Client: The target is an acyl-CoA thioesterase from Sphingomonadales.

Target sequence: MADSFRMALNPAPEDIDENGHVNNIVYVKWLQDVATSHWAAIAPAEAQARYLWVISRQEIDYRAPSFAGETLQAETWAENPKGARFDRYTRITGPDGSLRVQAKTTWVIMDRELKRPARLRPELIALFLKS

Starting antibody Fv, numbered sequentially along each chain: VH: EVQLVESGGGVVQPGGSLRLSCAASGFTVSNSSMHWVRQAPGKGLEWVSVIYANGVGPYYADSVKGRFSISRDDSKNSLYLQMNSLRTEDTALYYCAKTEMLYVPTPKSTSFAMGVWGQGTTVTVSS VL: QSVLTQPPSASGTPGQRVTISCSGSSSNIIAIFINWYQQLPGTAPKLLIYSNDYRPSGVPDRFSGSKSGTSASLAISGLQSEDEADYYCAALGDDNKWVFGGGTKLTVL

This is the structural model for those sequences.
Amino acid sequence: MADSFRMALNPAPEDIDENGHVNNIVYVKWLQDVATSHWAAIAPAEAQARYLWVISRQEIDYRAPSFAGETLQAETWAENPKGARFDRYTRITGPDGSLRVQAKTTWVIMDRELKRPARLRPELIALFLKS
Amino acid sequence: EVQLVESGGGVVQPGGSLRLSCAASGFTVSNSSMHWVRQAPGKGLEWVSVIYANGVGPYYADSVKGRFSISRDDSKNSLYLQMNSLRTEDTALYYCAKTEMLYVPTPKSTSFAMGVWGQGTTVTVSS
Amino acid sequence: QSVLTQPPSASGTPGQRVTISCSGSSSNIIAIFINWYQQLPGTAPKLLIYSNDYRPSGVPDRFSGSKSGTSASLAISGLQSEDEADYYCAALGDDNKWVFGGGTKLTVL
Repeated sequence: MADSFRMALNPAPEDIDENGHVNNIVYVKWLQDVATSHWAAIAPAEAQARYLWVISRQEIDYRAPSFAGETLQAETWAENPKGARFDRYTRITGPDGSLRVQAKTTWVIMDRELKRPARLRPELIALFLKS
Repeated sequence: EVQLVESGGGVVQPGGSLRLSCAASGFTVSNSSMHWVRQAPGKGLEWVSVIYANGVGPYYADSVKGRFSISRDDSKNSLYLQMNSLRTEDTALYYCAKTEMLYVPTPKSTSFAMGVWGQGTTVTVSS
Repeated sequence: QSVLTQPPSASGTPGQRVTISCSGSSSNIIAIFINWYQQLPGTAPKLLIYSNDYRPSGVPDRFSGSKSGTSASLAISGLQSEDEADYYCAALGDDNKWVFGGGTKLTVL
């Protein structure tokens, strides 16, 4: 069972476009921030020192706008490990419970020293699928 | 105490129209996301429509889109469902429901669910 | 459009543990967070479980939820006669629309 990670997102004034909405580029940054924060929270220091993650594909759906002064909530989890690849799903919801953005991001685990893809071993997968 | 009271149900012919009302007390309708959910006799729950607190949407089930319209009136603290071009399959008990913000302790965050329900108002569409 | 599938019925005797499943209609649908509702005969639905496995205040701890992939489960331990009801899973879809499962009628024998 996938274990979810949750994180608050607070638009800054510079994140708001001329239409009064959170700029789509800001969501791209937030999706990476949420993924990085999740890894930092669940991975042992040894794994964080040995591995890093790079994006190979990102699919983002912009379902509704977000506005200045809102506190948004990101919820993220990982599924479907395959070789060096892991699919990450993220939902960003508003304070009213509506879905603002959803994304599927395919991450590749990399060995920092060897500078190439590493194998997703069972113990690494288990960090994301605690049940 | 938070309460929802539906009214406006009745018997109407196919092709007719009806407006349902949901009077809210104990909270401000404009601060909450509000839903209509229906239940045909002897059948399960079917979500019909939502209006989110920040004006996102509204959204409708495919079965009613283009025929039904959800709205609210903040001065009367009420939610409405305008139902047009009614069909026999729209016969149901119609519930009004309020989204609750629900605490999730680890990590500290919020989840959402339809936590407060009215008792429903019956709509019968028959010739 | 998302569909949540439940068995139409379930049964048990007092004191037993009963589980009710809820699954997505497509292998590619990731059921994100499941809520569960109890509907006693002749009454409005009542929220029983939110966010897969959390109980609102006032719901006994013999009710529990879990989720694995596209499948969720409601478990009722120490089954009591007053648990006889219809049970529905529900989720927010990726299109800002909600969906209910078809419902499960639980009979306590």

Consultant: All the structures and binding outcomes here come from computation, not measurement.

Client: True or false: with HC Val104Ile/Pro107Gln, predicted binding falls below that of the starting design.

Consultant: False; it improves, and this becomes the incumbent. I'll mark binder residues HC (heavy chain) or LC (light chain); unmarked residues are the target's. In CDR-H3, HC Ile104 rests against Arg6 as valine did. HC Gln107 keeps proline's contact with Arg6, reaches Phe5, and hydrogen-bonds to the backbone of Ser4 and Arg6. Those bonds plausibly help, though neither edit is tested alone.

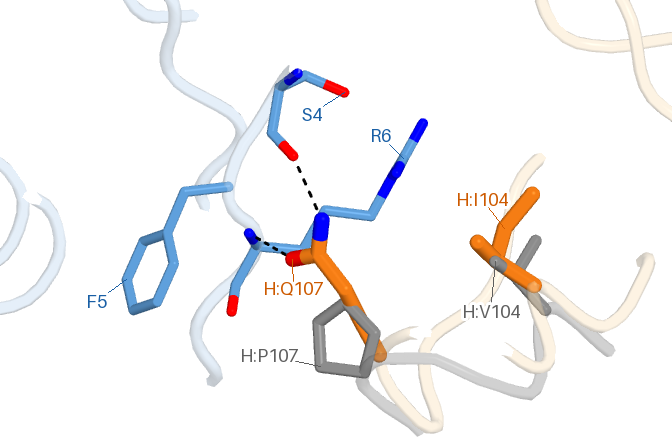
HC Val104Ile/Pro107Gln beside Ser4, Phe5 and Arg6, with old side chains gray, new ones orange and target residues blue. Throughout, dashed lines are the polar contacts of just the one model drawn; the discussion ignores those that don't recur across predictions.

Client: Determine whether predicted binding rises after LC Asp53Tyr/Tyr54His.

Consultant: No, it stays about level, so the incumbent stands. In CDR-L2, LC Asp53 loses its salt bridge to Lys130, and tyrosine finds no lasting partner. LC position 54 makes no stable contact either way. The bridge appears dispensable, as exposed ion pairs often are.

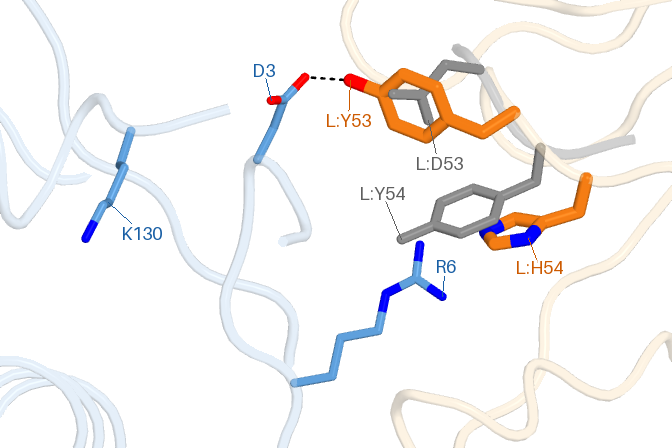
LC Asp53Tyr/Tyr54His with the target's Asp3, Arg6 and Lys130.

Client: In the model, does LC Phe33His tighten or loosen the complex?

Consultant: It tightens it, and the edit is kept. In CDR-L1, phenylalanine lay against Glu75 and Trp77, whereas histidine hydrogen-bonds to Glu75. A polar ring probably suits that carboxylate better than a hydrocarbon one. The gain comes even though HC Ile104 leaves Arg6 and HC Gln107 leaves Ser4 and Phe5.

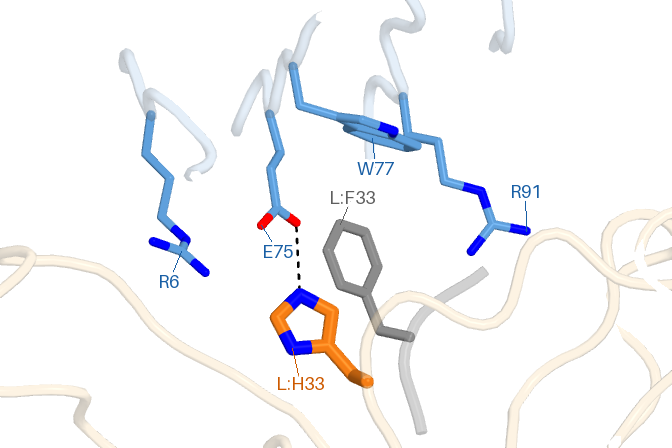
LC Phe33His with the target's Glu75, Trp77, Arg6 and Arg91.

Client: True or false: with HC Val56Tyr/LC Ile32Val, the modelled binder no longer binds as well as the incumbent.

Consultant: True, it binds less well in the model, so both edits are dropped. In CDR-H2, HC Val56 sat against Ala64 and Ser98; tyrosine trades Ser98 for Pro65, and nearby HC Asn54 loses its hydrogen bond to Glu70. The shorter LC Val32 keeps Trp77 but gives up Arg91. The bulky tyrosine may displace its loop, but either edit could be responsible.

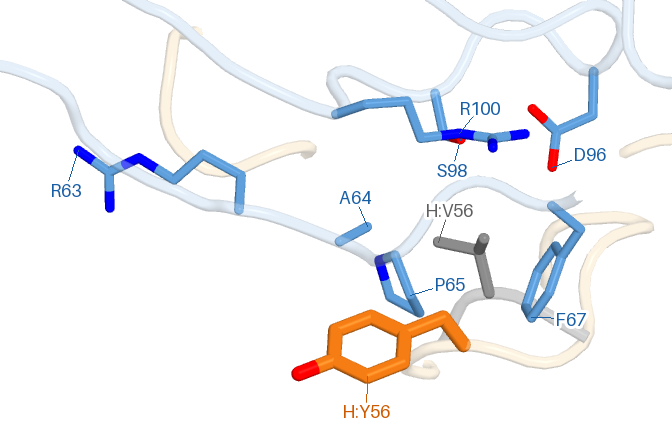
HC Val56Tyr near the target's Ala64, Pro65 and Ser98.

Client: Does predicted binding rise after HC Thr99Met/Ser109Tyr?

Consultant: Yes, it rises, and both CDR-H3 edits carry forward. HC Thr99 had no stable contact, and methionine only grazes Asp96 and Gly97. HC Tyr109 gives up serine's hydrogen bond to Arg6 but lies against both Arg6 and Gln73. Aromatic rings pack well against such long polar side chains, so tyrosine is the likelier contributor.

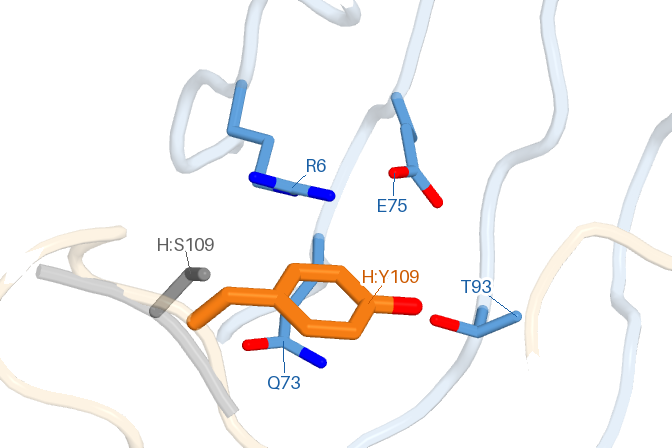
HC Ser109Tyr with the target's Arg6, Gln73, Glu75 and Thr93.

Client: Does LC Gly93Ser/Asn96Tyr tighten or loosen the modelled complex?

Consultant: It loosens it greatly, and the incumbent stays. In CDR-L3, LC Gly93 skimmed Arg91 and Leu99, while LC Asn96 nestled against Ser98 and Leu99 and hydrogen-bonded to the Leu99 backbone. The variant cannot be placed reliably, so its contacts are unknown. Losing the amide, adding bulk or restricting the glycine's backbone could each hurt.

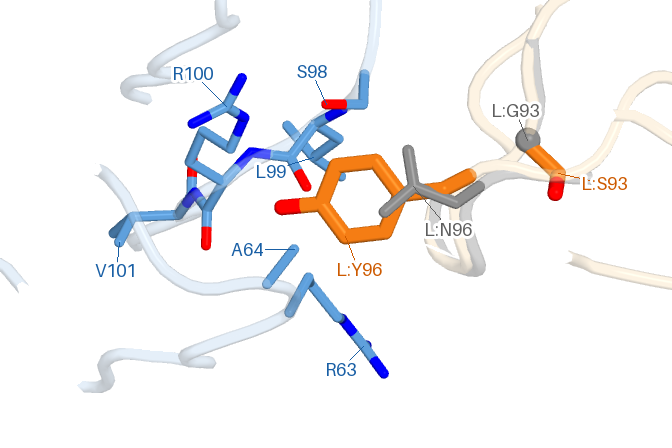
LC Gly93Ser/Asn96Tyr laid onto the earlier design's pose, near Ser98, Leu99 and Arg100.

Client: True or false: HC Gln107Glu/Tyr109Ser is predicted to bind less well than the incumbent.

Consultant: True, so neither edit is kept. HC Glu107 replaces glutamine's hydrogen bond to Arg6 with a salt bridge, while HC Ser109 still touches Arg6 but loses Gln73. The charge pairing apparently cannot make up for the missing ring, although glutamate might carry its own cost.

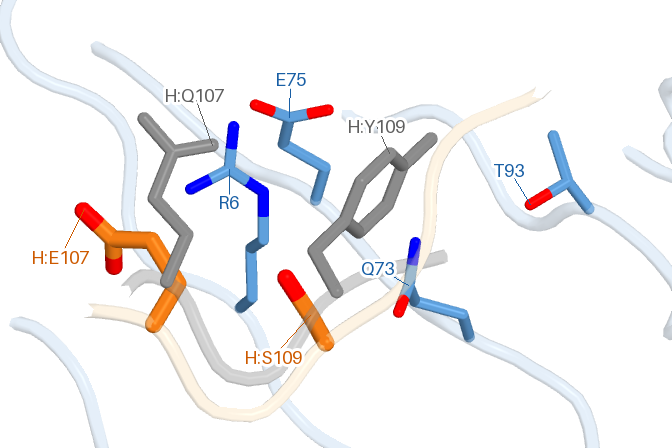
HC Gln107Glu/Tyr109Ser with the target's Arg6, Gln73 and Glu75.

Client: Determine whether predicted binding rises after HC Phe112Leu with LC Ile30Lys/Leu92Tyr.

Consultant: No, it falls sharply, and all are discarded. HC Phe112, in CDR-H3, covered the Pro95, Asp96 and Gly97 turn. LC Ile30, in CDR-L1, leaned on Trp77 and Arg91, with a backbone hydrogen bond to the latter. LC Leu92, in CDR-L3, brushed Arg91, Gly97 and Leu99. No dependable pose emerges, so lost ring contact, lysine repelling Arg91 and crowding by tyrosine remain guesses.

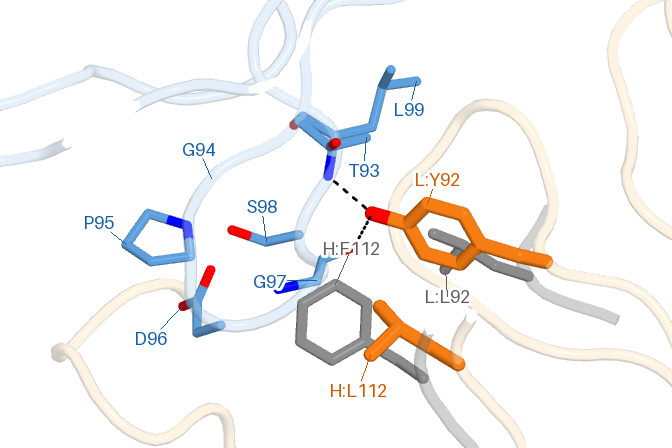
HC Phe112Leu/LC Leu92Tyr near the target's Pro95, Asp96, Gly97 and Leu99.

Client: In the model, does HC Phe112Leu/LC Leu92Ile tighten or loosen the complex?

Consultant: It loosens it considerably; the incumbent holds. HC Leu112 reaches only Gly97, abandoning Pro95 and Asp96. LC Ile92 retains just a glancing contact with Gly97, and LC Ile30 loses Arg91. A flat ring probably covers this turn better than a branched chain, though the LC edit may share the blame.

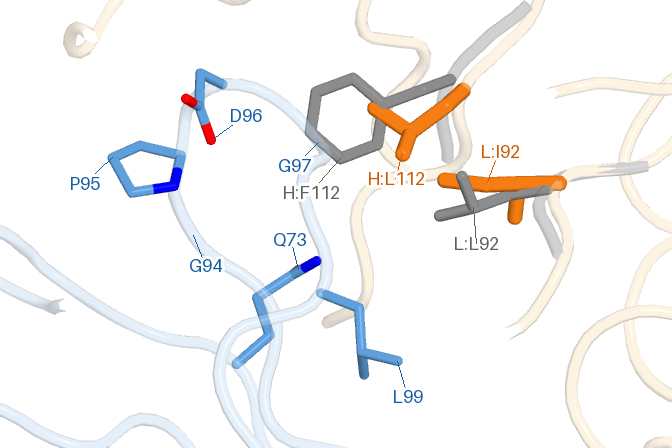
HC Phe112Leu/LC Leu92Ile with the target's Pro95, Asp96, Gly97 and Leu99.

Client: True or false: with HC Met101Trp/Phe112Tyr and LC Ile30Glu, predicted binding drops below the incumbent's.

Consultant: True, by a wide margin, so none is retained. HC Met101, in CDR-H3, only brushed Pro95, part of the turn under HC Phe112, while LC Ile30 met Trp77 and Arg91. The variant has no trustworthy placement. Tryptophan and the added hydroxyl might crowd the turn, or glutamate might sit poorly against Trp77.

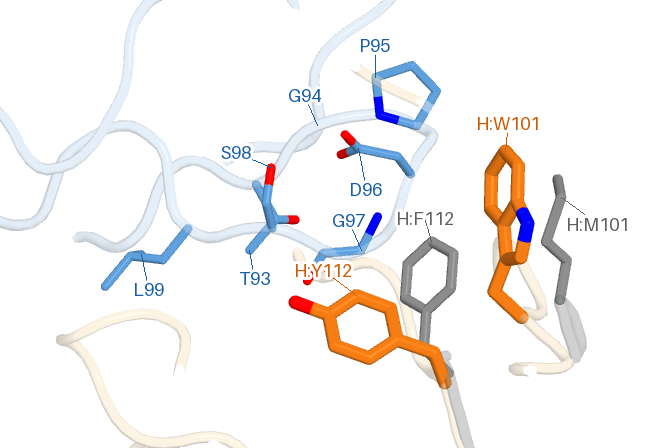
HC Met101Trp/Phe112Tyr laid onto the earlier design's pose, near Pro95, Asp96 and Gly97.

Client: Does predicted binding rise after HC Met101Ala with LC Ile32Val/Tyr54Asn?

Consultant: Yes, it rises, making this the incumbent. HC Ala101 loses methionine's faint contact with Pro95, and LC position 54 still has no steady partner. LC Val32 touches Trp77 and Arg91, where isoleucine by now reached only Trp77, but LC Ile30 lets go of Arg91. These contacts don't clearly explain the gain. Valine's presence here does hint that HC Tyr56 was the problem in their shared round.

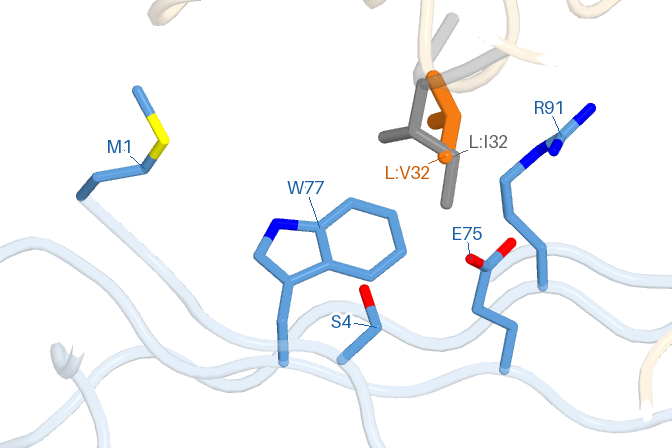
LC Ile32Val with the target's Glu75, Trp77 and Arg91.

Client: Does HC Tyr109Pro tighten or loosen the computed complex?

Consultant: It loosens it, so tyrosine stays. The ring spanned Arg6, Gln73 and Glu75, and proline holds none of them. This lone edit supports the ring's importance, though proline may also distort the loop.

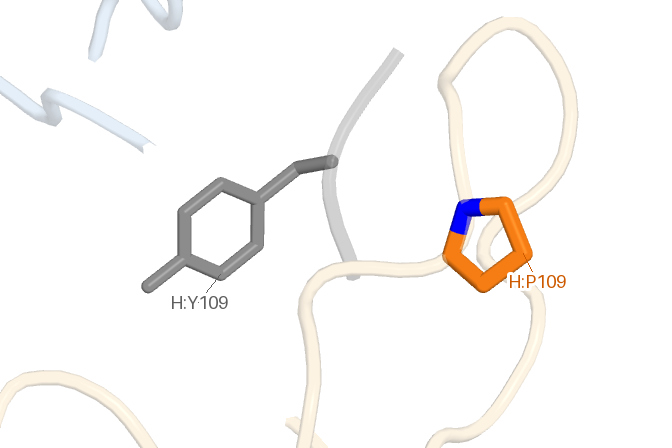
HC Tyr109Pro, with the old binder laid onto the new pose and no target residue near enough to draw.

Client: True or false: HC Tyr109Ser/LC His33Phe is expected to bind less well than the incumbent.

Consultant: True, far less well, and it is set aside. HC Ser109 keeps Arg6 but loses Gln73 and Glu75. LC Phe33 touches Ser4 and Glu75 but cannot supply histidine's hydrogen bond. Both reversions remove a contact that Glu75 had, which may explain the size of the drop.

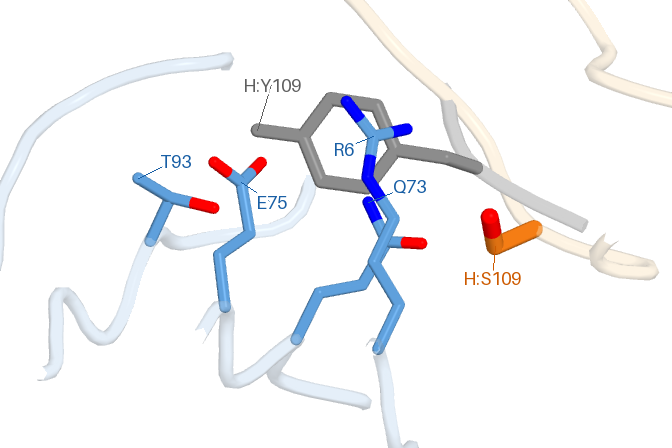
HC Tyr109Ser with the target's Arg6, Gln73, Glu75 and Thr93.

Client: Determine whether predicted binding rises after HC Ala53Ile/Gln107Glu/Tyr109Ser.

Consultant: No, it falls, and the incumbent remains. In CDR-H2, HC Ala53 only grazed Asp96; HC Ile53 presses against it and makes a backbone hydrogen bond, but HC Asn54 loses those same contacts. HC Glu107 forms a salt bridge to Arg6, and HC Ser109 hydrogen-bonds to it while losing Gln73 and Glu75. Again, polar bonds to Arg6 seem not to replace the ring.

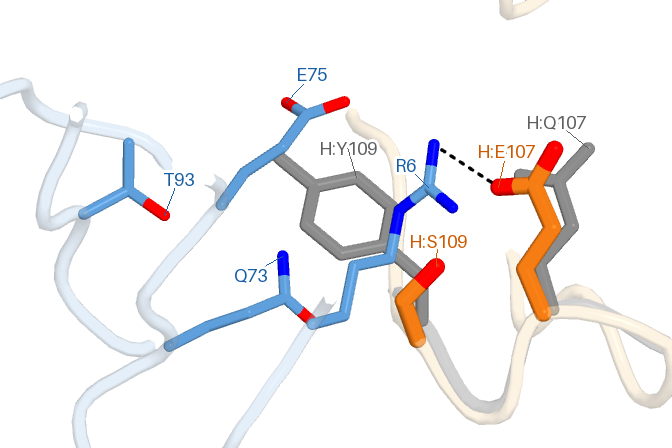
HC Gln107Glu/Tyr109Ser beside the target's Arg6, Gln73 and Glu75.

Client: Which design comes out best overall?

Consultant: The incumbent, carrying HC Thr99Met/Met101Ala/Val104Ile/Pro107Gln/Ser109Tyr and LC Ile32Val/Phe33His/Tyr54Asn. It is predicted to bind far better than the start, with a confidently modelled interface.

Its sequence: VH: EVQLVESGGGVVQPGGSLRLSCAASGFTVSNSSMHWVRQAPGKGLEWVSVIYANGVGPYYADSVKGRFSISRDDSKNSLYLQMNSLRTEDTALYYCAKMEALYIPTQKYTSFAMGVWGQGTTVTVSS VL: QSVLTQPPSASGTPGQRVTISCSGSSSNIIAVHINWYQQLPGTAPKLLIYSNDNRPSGVPDRFSGSKSGTSASLAISGLQSEDEADYYCAALGDDNKWVFGGGTKLTVL

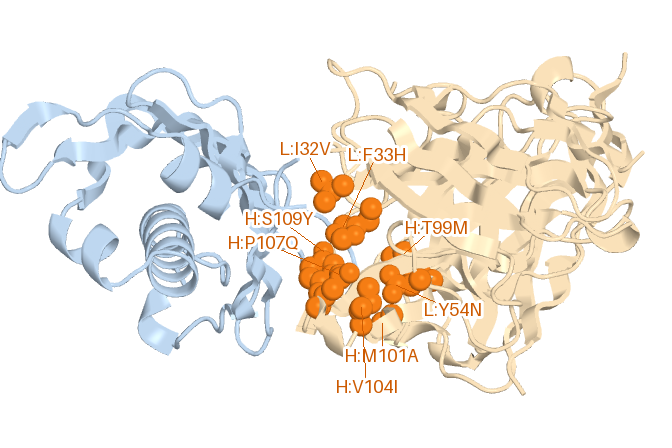
The whole final complex, with the target pale blue, the binder pale orange and side chains that differ from the start as orange spheres.

Client: So what does this target want from a binder?

Consultant: On its strands, the predictions favor a polar ring at LC His33 for Glu75, an aromatic at HC Tyr109 across Arg6, Gln73 and Glu75, and an amide at HC Gln107 for Arg6. Compact, nonpolar LC Val32 fits against Trp77 and Arg91.

On its loops, they favor HC Phe112 over the turn from Pro95 to Gly97, and LC Asn96 at the Leu99 backbone. Positions never edited also hold this region: HC Ser33, HC Tyr52 and HC Asn54 gather around Asp96, and LC Asp94 pairs with Arg63.

The predictions argue against serine or proline at HC 109 and phenylalanine at LC 33. They also discourage replacing HC Phe112, adding bulk at HC 56 or in CDR-L3, and putting charge at LC 30, though those warnings rest on combined edits.